Client: The target is a ketosteroid isomerase-like protein from Rhodospirillales.

Target sequence: MSRLRFSLGVAAWALAVPLLTGASQRPGNSAAVDPAAVNPAQEILDTDRAFAAKARETDVGAAFQAFAAEEVTLLNRPRAKVDRAALATLFPAGLELEWAPEDASVSADGTLGYSWGKARSRLRKPDGTVVERPPVRYVTVWRRATRDAPWRFILDGGTVDPEWEAAQSKAQ

Starting minibinder: MTKEQIEAFREIVDVLADLLEELEKNGANVSKTAKEILEEYQEILEEAEENPGDPSLDKVWDLPK

Predicted starting complex, target first:
């Protein structure tokens, strides 16, 4: 009977109770960082970074088309609404556009939000000359039909970066 | 800005203002910079509406992003 007591207290306990409570299989307080809880603001940041990466890897028009909703609002186009199909050819050849988001926020239901950041652009002309534009502070508004759907932007706009603009005035 | 550009810009300002208001009403965090962007856009819109066709306000026109 002493072997049964040891088996009950040691082997079964060691294998069943401490291991089944799973302290070593659960990273510390990673339950406080719920891995099933998607952080929608982080998803927007990641989506905007993927958008920027596609613009670098392919071209600006293809990237805008790939991440756009069916219709979008762009500030500086001939009209407020632009179809996704039109985006592929909306931008000048030789345009190089780089940006990164700095912040995002998302609605409580996880279907609408924004990102903002800073962007730089250059236009590479056929003769090899490059025209650099002033840096931009931009905002992009993102929407998705459900939490499981991809984010698509519905609005994109920006102005000359006010911090850069102020620095130009003081560059004496 | 032309009248068409002003109308397009007004739509951007309205969408952004409505979004930021909804986010704050529902307790989401809205950064100070996001609010500053909206305020800047509202100022540009006000000046553009008072001075239609003024090219000095075209800083929002023809931006790549």
């Amino acid at each position: 009977m002493s072997r049964l007591r040891f088996s009950l207290g040691v082997a079964a306990w060691a294998l069943a109770v401490p291991l089944l409570t799973g302290a070593s299989q659960r990273p510390g307080n990673s339950a406080a960082v719920d891995p099933a809880a998607v952080n929608p603001a982080q998803e927007i940041l990641d989506t905007d970074r993927a958008f920027a990466a596609k613009a670098r890897e392919t071209d600006v028009g293809a990237a805008f088309q790939a991440f756009a909703a069916e219709e979008v609002t762009l500030l500086n186009r001939p009209r407020a609404k632009v179809d996704r199909a039109a985006l592929a050819t909306l931008f000048p050849a030789g345009l190089e556009l780089e940006w990164a988001p700095e912040d995002a926020s998302v609605s409580a239901d996880g279907t609408l939000g924004y990102s903002w950041g800073k962007a730089r652009s250059r236009l590479r002309k056929p003769d090899g000359t490059v025209v650099e534009r002033p840096p931009v502070r931009y905002v992009t508004v993102w929407r998705r039909a459900t939490r499981d759907a991809p984010w698509r932007f519905i609005l994109d706009g920006g102005t000359v970066d006010p911090e850069w603009e102020a620095a130009q005035s003081k560059a004496q | 800005m032309t009248k068409e550009q002003i109308e397009a810009f007004r739509e951007i300002v309205d969408v952004l203002a409505d979004l930021l208001e909804e986010l704050e009403k529902n307790g989401a965090n809205v950064s100070k910079t996001a609010k500053e962007i909206l305020e800047e856009y509202q100022e540009i819109l006000e000046e553009a509406e008072e001075n239609p066709g003024d090219p000095s306000l075209d800083k929002v026109w023809d931006l790549p992003k």

Consultant: Every structure and outcome here comes from a structural model, so the effects are plausible predictions that no measurement has verified.

Client: The first design makes A8G, A28G and E40W. Binder A8 rests on target A80, A28 grazes target S105 and V106, and E40 forms a salt bridge with target R137 and a hydrogen bond to T159. How does it fare?

Consultant: It scores below the start, which remains the incumbent. W40 lies against target R137, T159 and P162 without the polar bonds, and both glycines only brush the surface. Glycine may also loosen the first helix, but the three effects can't be separated.

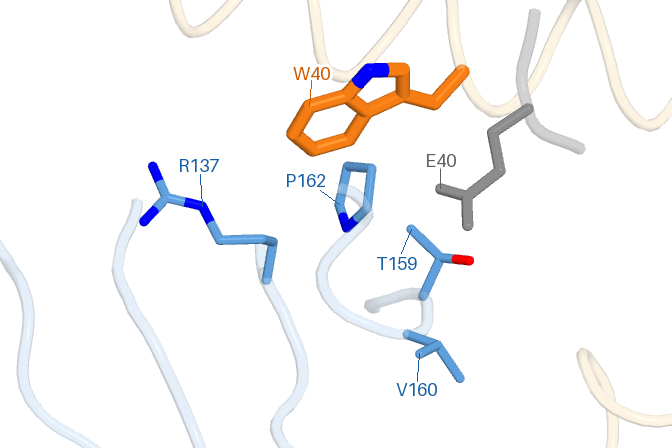
E40W beside target R137, T159 and P162, with the old side chain gray, the new one orange and target residues blue. Here and below, any dashes link polar atoms that lie close in one sampled model; some don't hold up in repeat predictions, and the text doesn't count them.

Client: Next come L20P, Y41D and K65E. L20 touches target Y114, and Y41 touches V139 and T159. K65 lies among target L97, W99 and Y138, bonding to T140 and pairing with D156.

Consultant: The modelled interaction gets far weaker, with no reliable placement of the binder. Proline probably disrupts the helix, aspartate puts charge on a packing surface, and E65 would face the like charge of target D156.

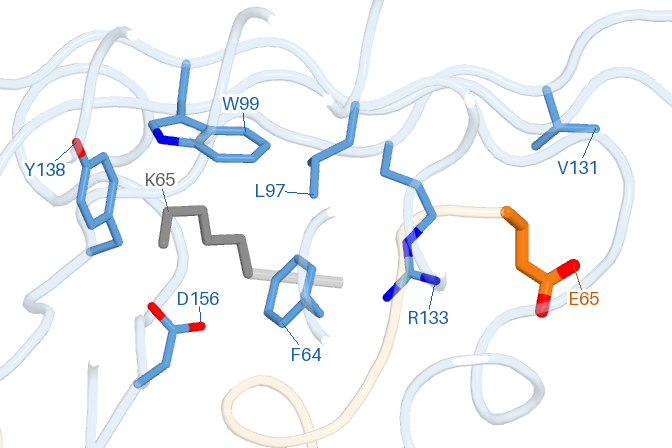
K65E laid onto the earlier pose, near target L97, W99, Y138 and D156.

Client: What about A28L, P64D and K65M? A28 skims target S105 and V106, P64 rests on L97, and K65 has its bonds to T140 and D156.

Consultant: That scores far below the incumbent. L28 meets target V106, and D64 bonds to S121 and R133. M65 keeps contact with target L97 and Y138 but loses both polar bonds. A greasy chain may be only half of what that pocket needs, though the other changes could share the blame.

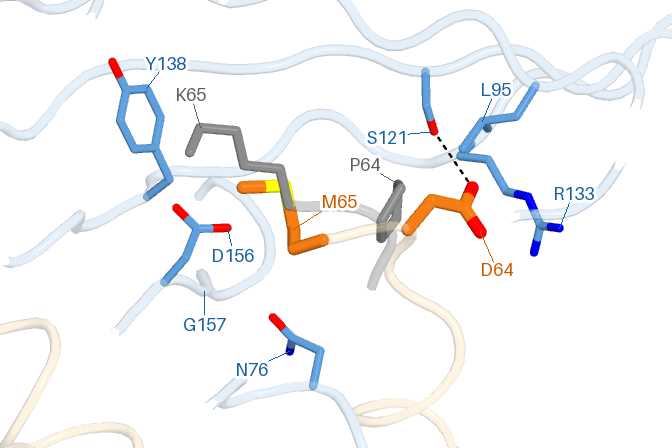
K65M and P64D with target L95, S121, R133, Y138 and D156.

Client: And A34F, I37K and Y41R, all in the second helix? They replace contacts with target Y114, with W116, R137 and V139, and with V139 and T159, respectively.

Consultant: It falls far below, and the model cannot settle on a pose. Two positive charges arrive on a largely nonpolar face near target R137, and the phenylalanine may be too bulky.

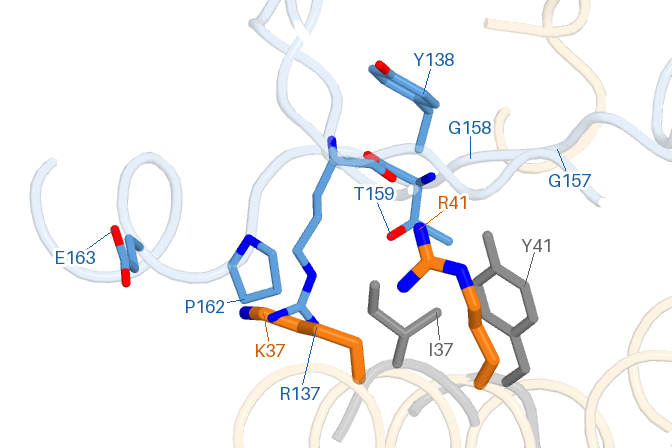
Y41R and I37K laid onto the earlier pose, near target R137, Y138 and T159.

Client: Now F9V alone. F9, in the first helix, leans on target L75.

Consultant: The modelled interaction gets stronger, and this becomes the incumbent. V9 has no lasting contact with the target, while binder A8 moves from target A80 to R79, E11 reaches A80, and V15 trades L155 for T73. Removing the ring may let the helix settle better.

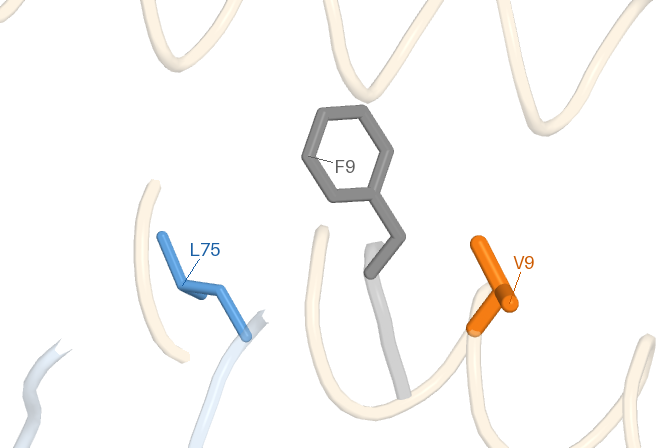
F9V next to target L75.

Client: What does E40R do? In the incumbent, E40 touches target T159 and hydrogen-bonds to it.

Consultant: It scores about level, so E40 stays. R40 keeps the contact without the hydrogen bond. Since even a charge reversal is tolerated, this position probably contributes little through its charge.

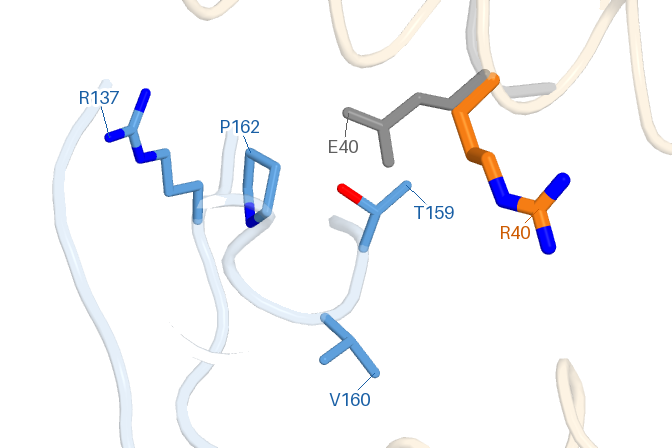
E40R with target R137, T159 and P162.

Client: Then L19S, A28L and T33V. L19 nestles against target V141, I154 and L155, A28 against S105 and V106, and T33 against W116 and R137.

Consultant: The modelled interaction becomes much weaker. S19 reaches only target V141, so lost hydrophobic packing is a likely cause. V33 keeps the same partners. L28 adds target S107, but nearby binder N26 and N29 lose their backbone hydrogen bonds, which may also matter.

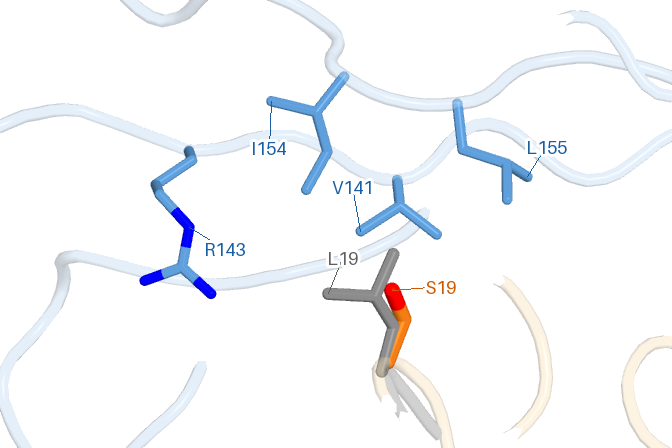
L19S among target V141, I154 and L155.

Client: How about L23I? L23 sits on target L112, G113 and Y114.

Consultant: It scores far below the incumbent. I23 touches the same residues, so the contacts don't explain the drop. Isoleucine branches closer to the backbone, and perhaps this site is particular about shape.

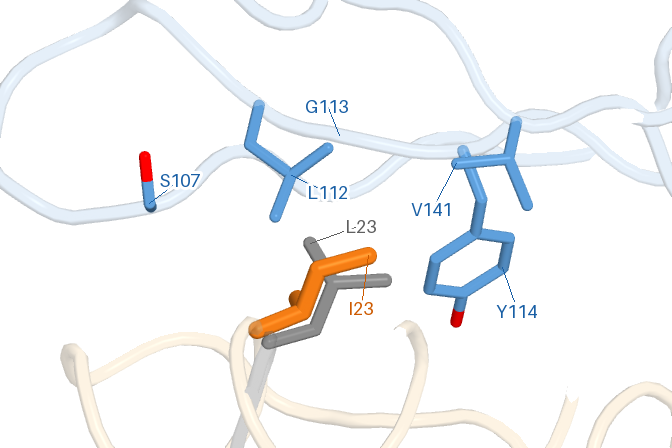
L23I against target L112, G113 and Y114.

Client: Next are L16Y, Y41H and L63A. L16 touches target L75 and L155. Y41 contacts target L75 and T159 and hydrogen-bonds to N76 and the backbone of L75 and G158. L63 touches target N76, V136, T159 and V160.

Consultant: The modelled interaction is essentially unchanged, and the incumbent stands. Y16 adds target V139, H41 keeps the packing and the G158 bond, and A63 touches only N76. Gains and losses may cancel, or these positions may simply have some latitude.

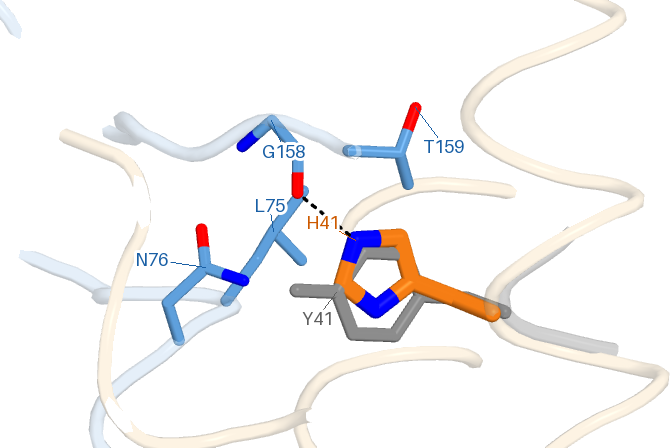
Y41H with target L75, N76, G158 and T159.

Client: What if the leucine on target L112, G113 and Y114 changes through L23Q?

Consultant: That scores below the incumbent. The binder shifts, and Q23 hydrogen-bonds to target S105 and Y114. Those bonds apparently don't make up for leucine's fit. Taken with I23, this suggests that both shape and nonpolar character count.

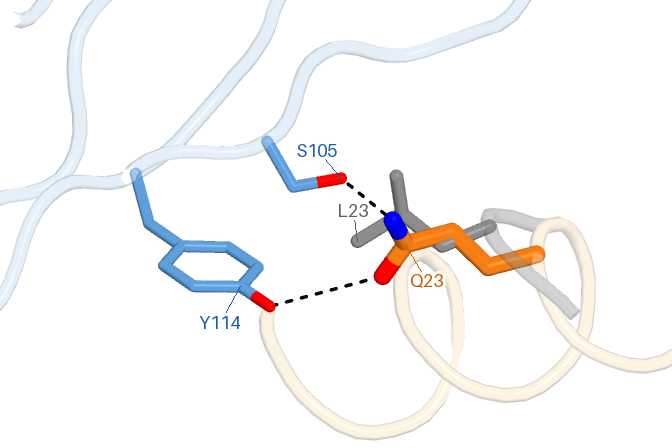
L23Q near target S105 and Y114, with the old binder laid onto the new pose.

Client: And N29L? This loop residue makes backbone hydrogen bonds with target S105 and Y114.

Consultant: The score hardly moves, so N29 stays. L29 makes the same bonds, presumably because they don't depend on its side chain.

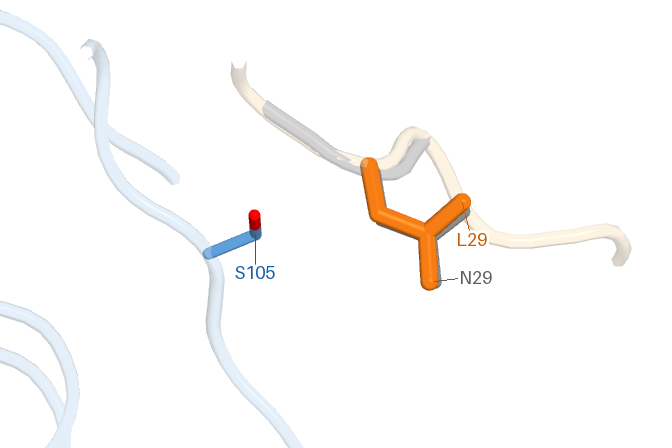
N29L beside target S105.

Client: Now L16I, A28L and D62E. L16 touches target L75 and L155, A28 touches S105 and V106, and D62 has a backbone hydrogen bond with R133.

Consultant: The modelled interaction gets far weaker, and no dependable pose emerges. Isoleucine may fit poorly at 16, or leucine may crowd the loop. Every design with A28L so far has scored far below its incumbent, but always alongside other changes.

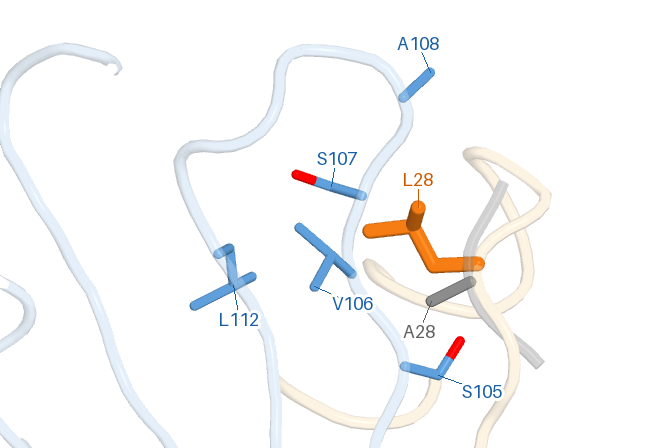
A28L laid onto the earlier pose, near target S105, V106, S107 and A108.

Client: What happens with L63R? In the binder's tail, L63 contacts target N76, V136, T159 and V160, with a backbone hydrogen bond to R77.

Consultant: It scores below the incumbent. The pose shifts, and R63 retains only target N76 and V136. Alanine was tolerated here in a combined design, so the trouble is probably a long charged chain near target R133 more than lost packing.

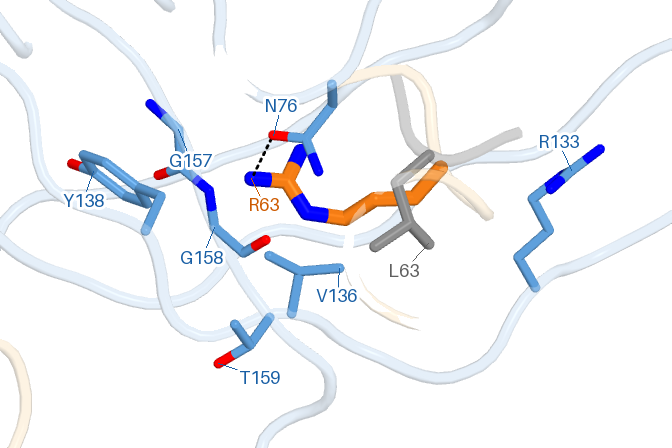
L63R with target N76, R133, V136 and T159.

Client: Then E40D, which shortens the side chain bonded to target T159.

Consultant: It comes out even with the incumbent, which is kept. D40 holds on to target T159 and adds a salt bridge with R137. As with R40, charge here seems to matter little.

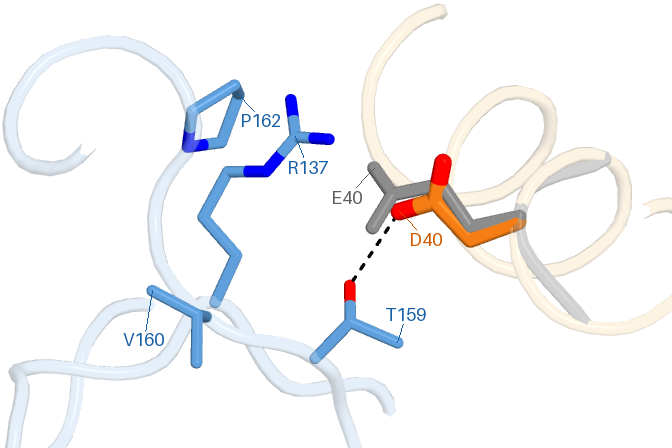
E40D beside target R137 and T159.

Client: How do E22I, L23K and P64K fare? E22 touches target L112 and pairs with R143, L23 covers L112, G113 and Y114, and P64 rests on L95, L97 and S121.

Consultant: Far below the incumbent, with the binder displaced. I22 only skims target V106, S107 and A108, K23 pairs with D103, and K64 finds no stable partner. Giving up two nonpolar anchors and a salt bridge together is the likely cost.

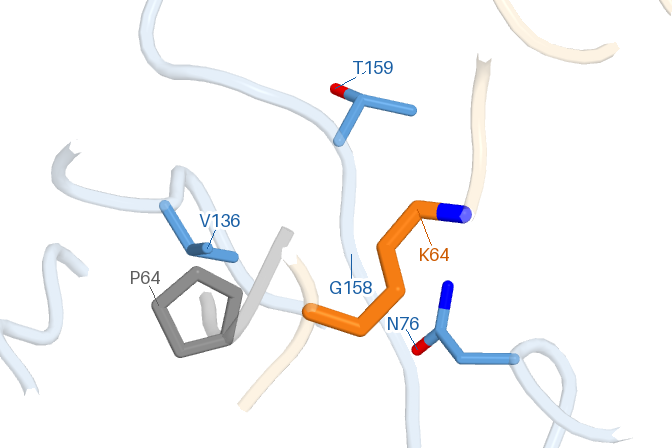
P64K near target N76, V136 and T159, with the old binder laid onto the new pose.

Client: Next are L23Q, I37A and L63K. L23 sits on target L112, G113 and Y114, I37 on R137, Y138 and V139, and L63 on N76, V136, T159 and V160.

Consultant: The modelled interaction weakens greatly, leaving no trustworthy pose. L23Q already cost something alone. Trimming I37 and putting charge at 63 probably add to it, undermining separate parts of the interface at once.

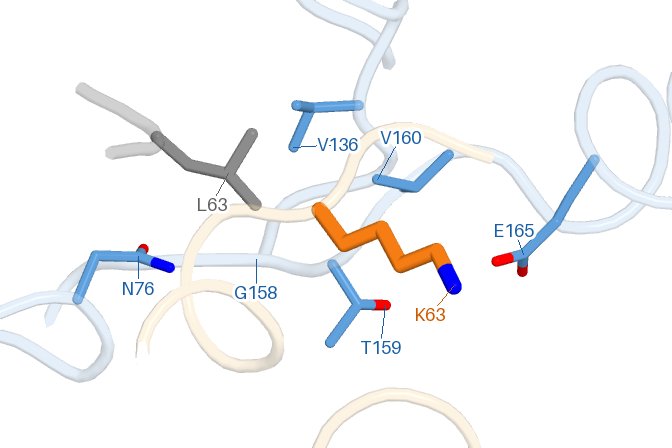
L63K laid onto the earlier pose, near target N76, V136, T159 and V160.

Client: What about T33V, Y41F and W61F? T33 touches target W116 and R137. Y41 lies on target L75 and T159, hydrogen-bonding to L75, N76 and G158. W61 rests on target N76, R77 and P78.

Consultant: This scores above the incumbent and replaces it, carrying all three changes forward with F9V. V33 and F61 keep their partners, while F41 sits against target L75, G158 and T159 without the hydrogen bonds. Each change removes a polar group, which may make burial cheaper, but none can be credited individually.

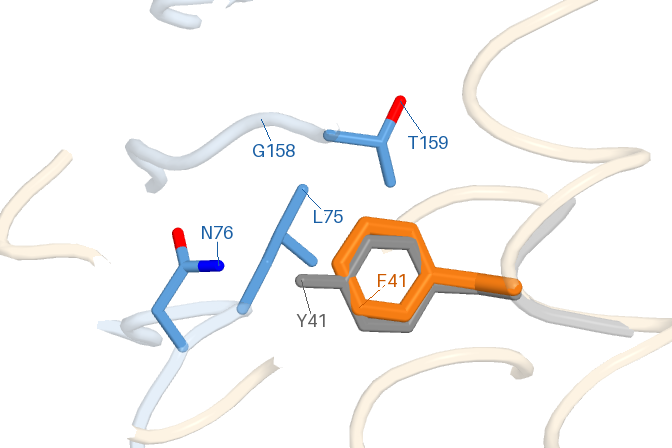
Y41F with target L75, N76, G158 and T159.

Client: Then E22K, L23S and F61K. E22 pairs with target R143 and touches L112, L23 covers L112, G113 and Y114, and F61 lies along N76, R77 and P78.

Consultant: The design lands far below the incumbent, without a credible pose. The lysines would face target R143 and R77, probably repelling them, and serine is likely too small and polar to replace L23.

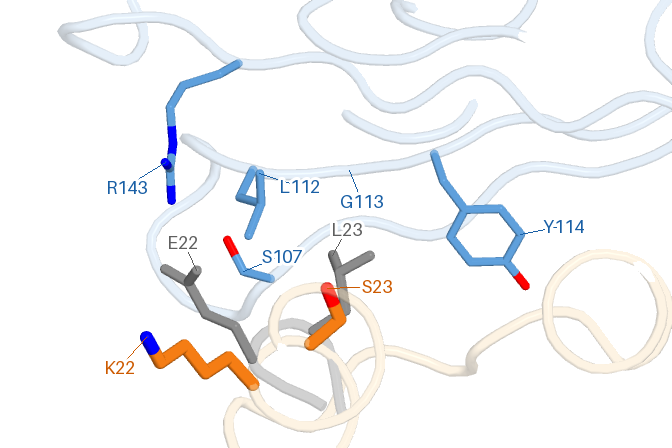
L23S and E22K laid onto the earlier pose, near target L112, Y114 and R143.

Client: And A28L by itself, where alanine rests on target S105 and V106?

Consultant: The modelled interaction gets weaker, so A28 stays. L28 adds target S107, but binder N26 loses its backbone bond to target A108, N29 loses its bond to S105, and L23 slips off G113. The larger side chain seems to prop the loop away, which may have contributed to the earlier losses with this change.

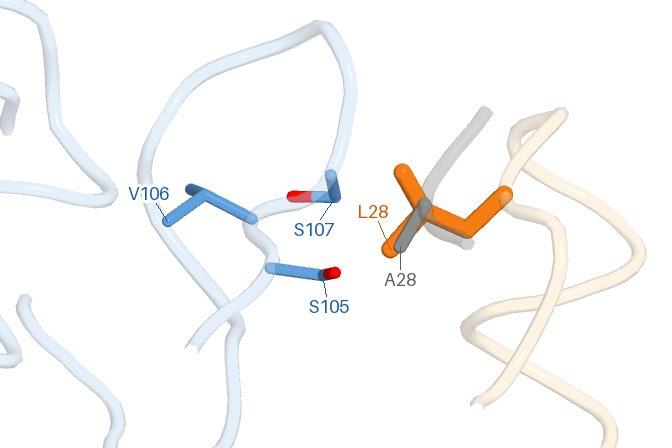
A28L against target S105, V106 and S107.

Client: Which design is best overall?

Consultant: The one with F9V, T33V, Y41F and W61F. It scores far above the start and has a confidently predicted interface, though whether it really binds is unknown.

Final minibinder: MTKEQIEAVREIVDVLADLLEELEKNGANVSKVAKEILEEFQEILEEAEENPGDPSLDKVFDLPK

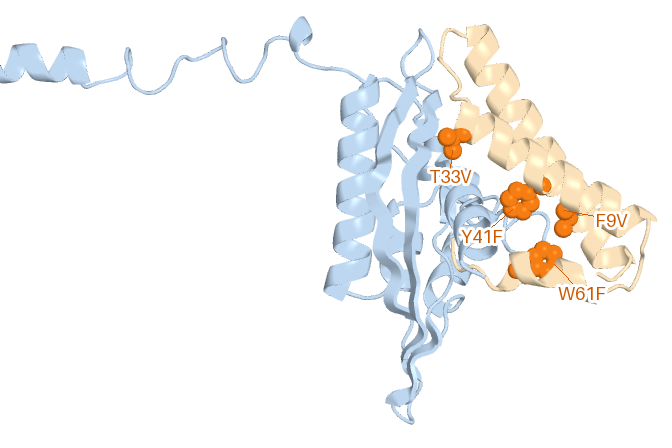
The final complex, with the target pale blue, the binder pale orange and the side chains that differ from the start as orange spheres.

Client: So what does this target want from a binder?

Consultant: The predictions favor a nonpolar helical face against its strands. The clearest requirement is leucine at binder 23, on target L112, G113 and Y114, where even isoleucine costs heavily. Binder L19 on target V141, I154 and L155, and I37 on R137, Y138 and V139, also look important, though they were changed only in combination. The models prefer a smaller residue than phenylalanine at binder 9 and, as a set, valine at 33 with phenylalanines at 41 and 61.

They also favor keeping binder 28 small, so its loop can make backbone bonds with the target. In the tail, they support an uncharged residue at 63, proline at 64, and lysine at 65 reaching past target L97, W99 and Y138 to D156. That lysine, the proline and the pairing of binder E22 with target R143 again rest on combined changes. Binder 29 and 40 appear forgiving.

The things to avoid are charge on the nonpolar face, like charges facing each other, proline within a helix, and bulk that gains a contact at the expense of backbone hydrogen bonds.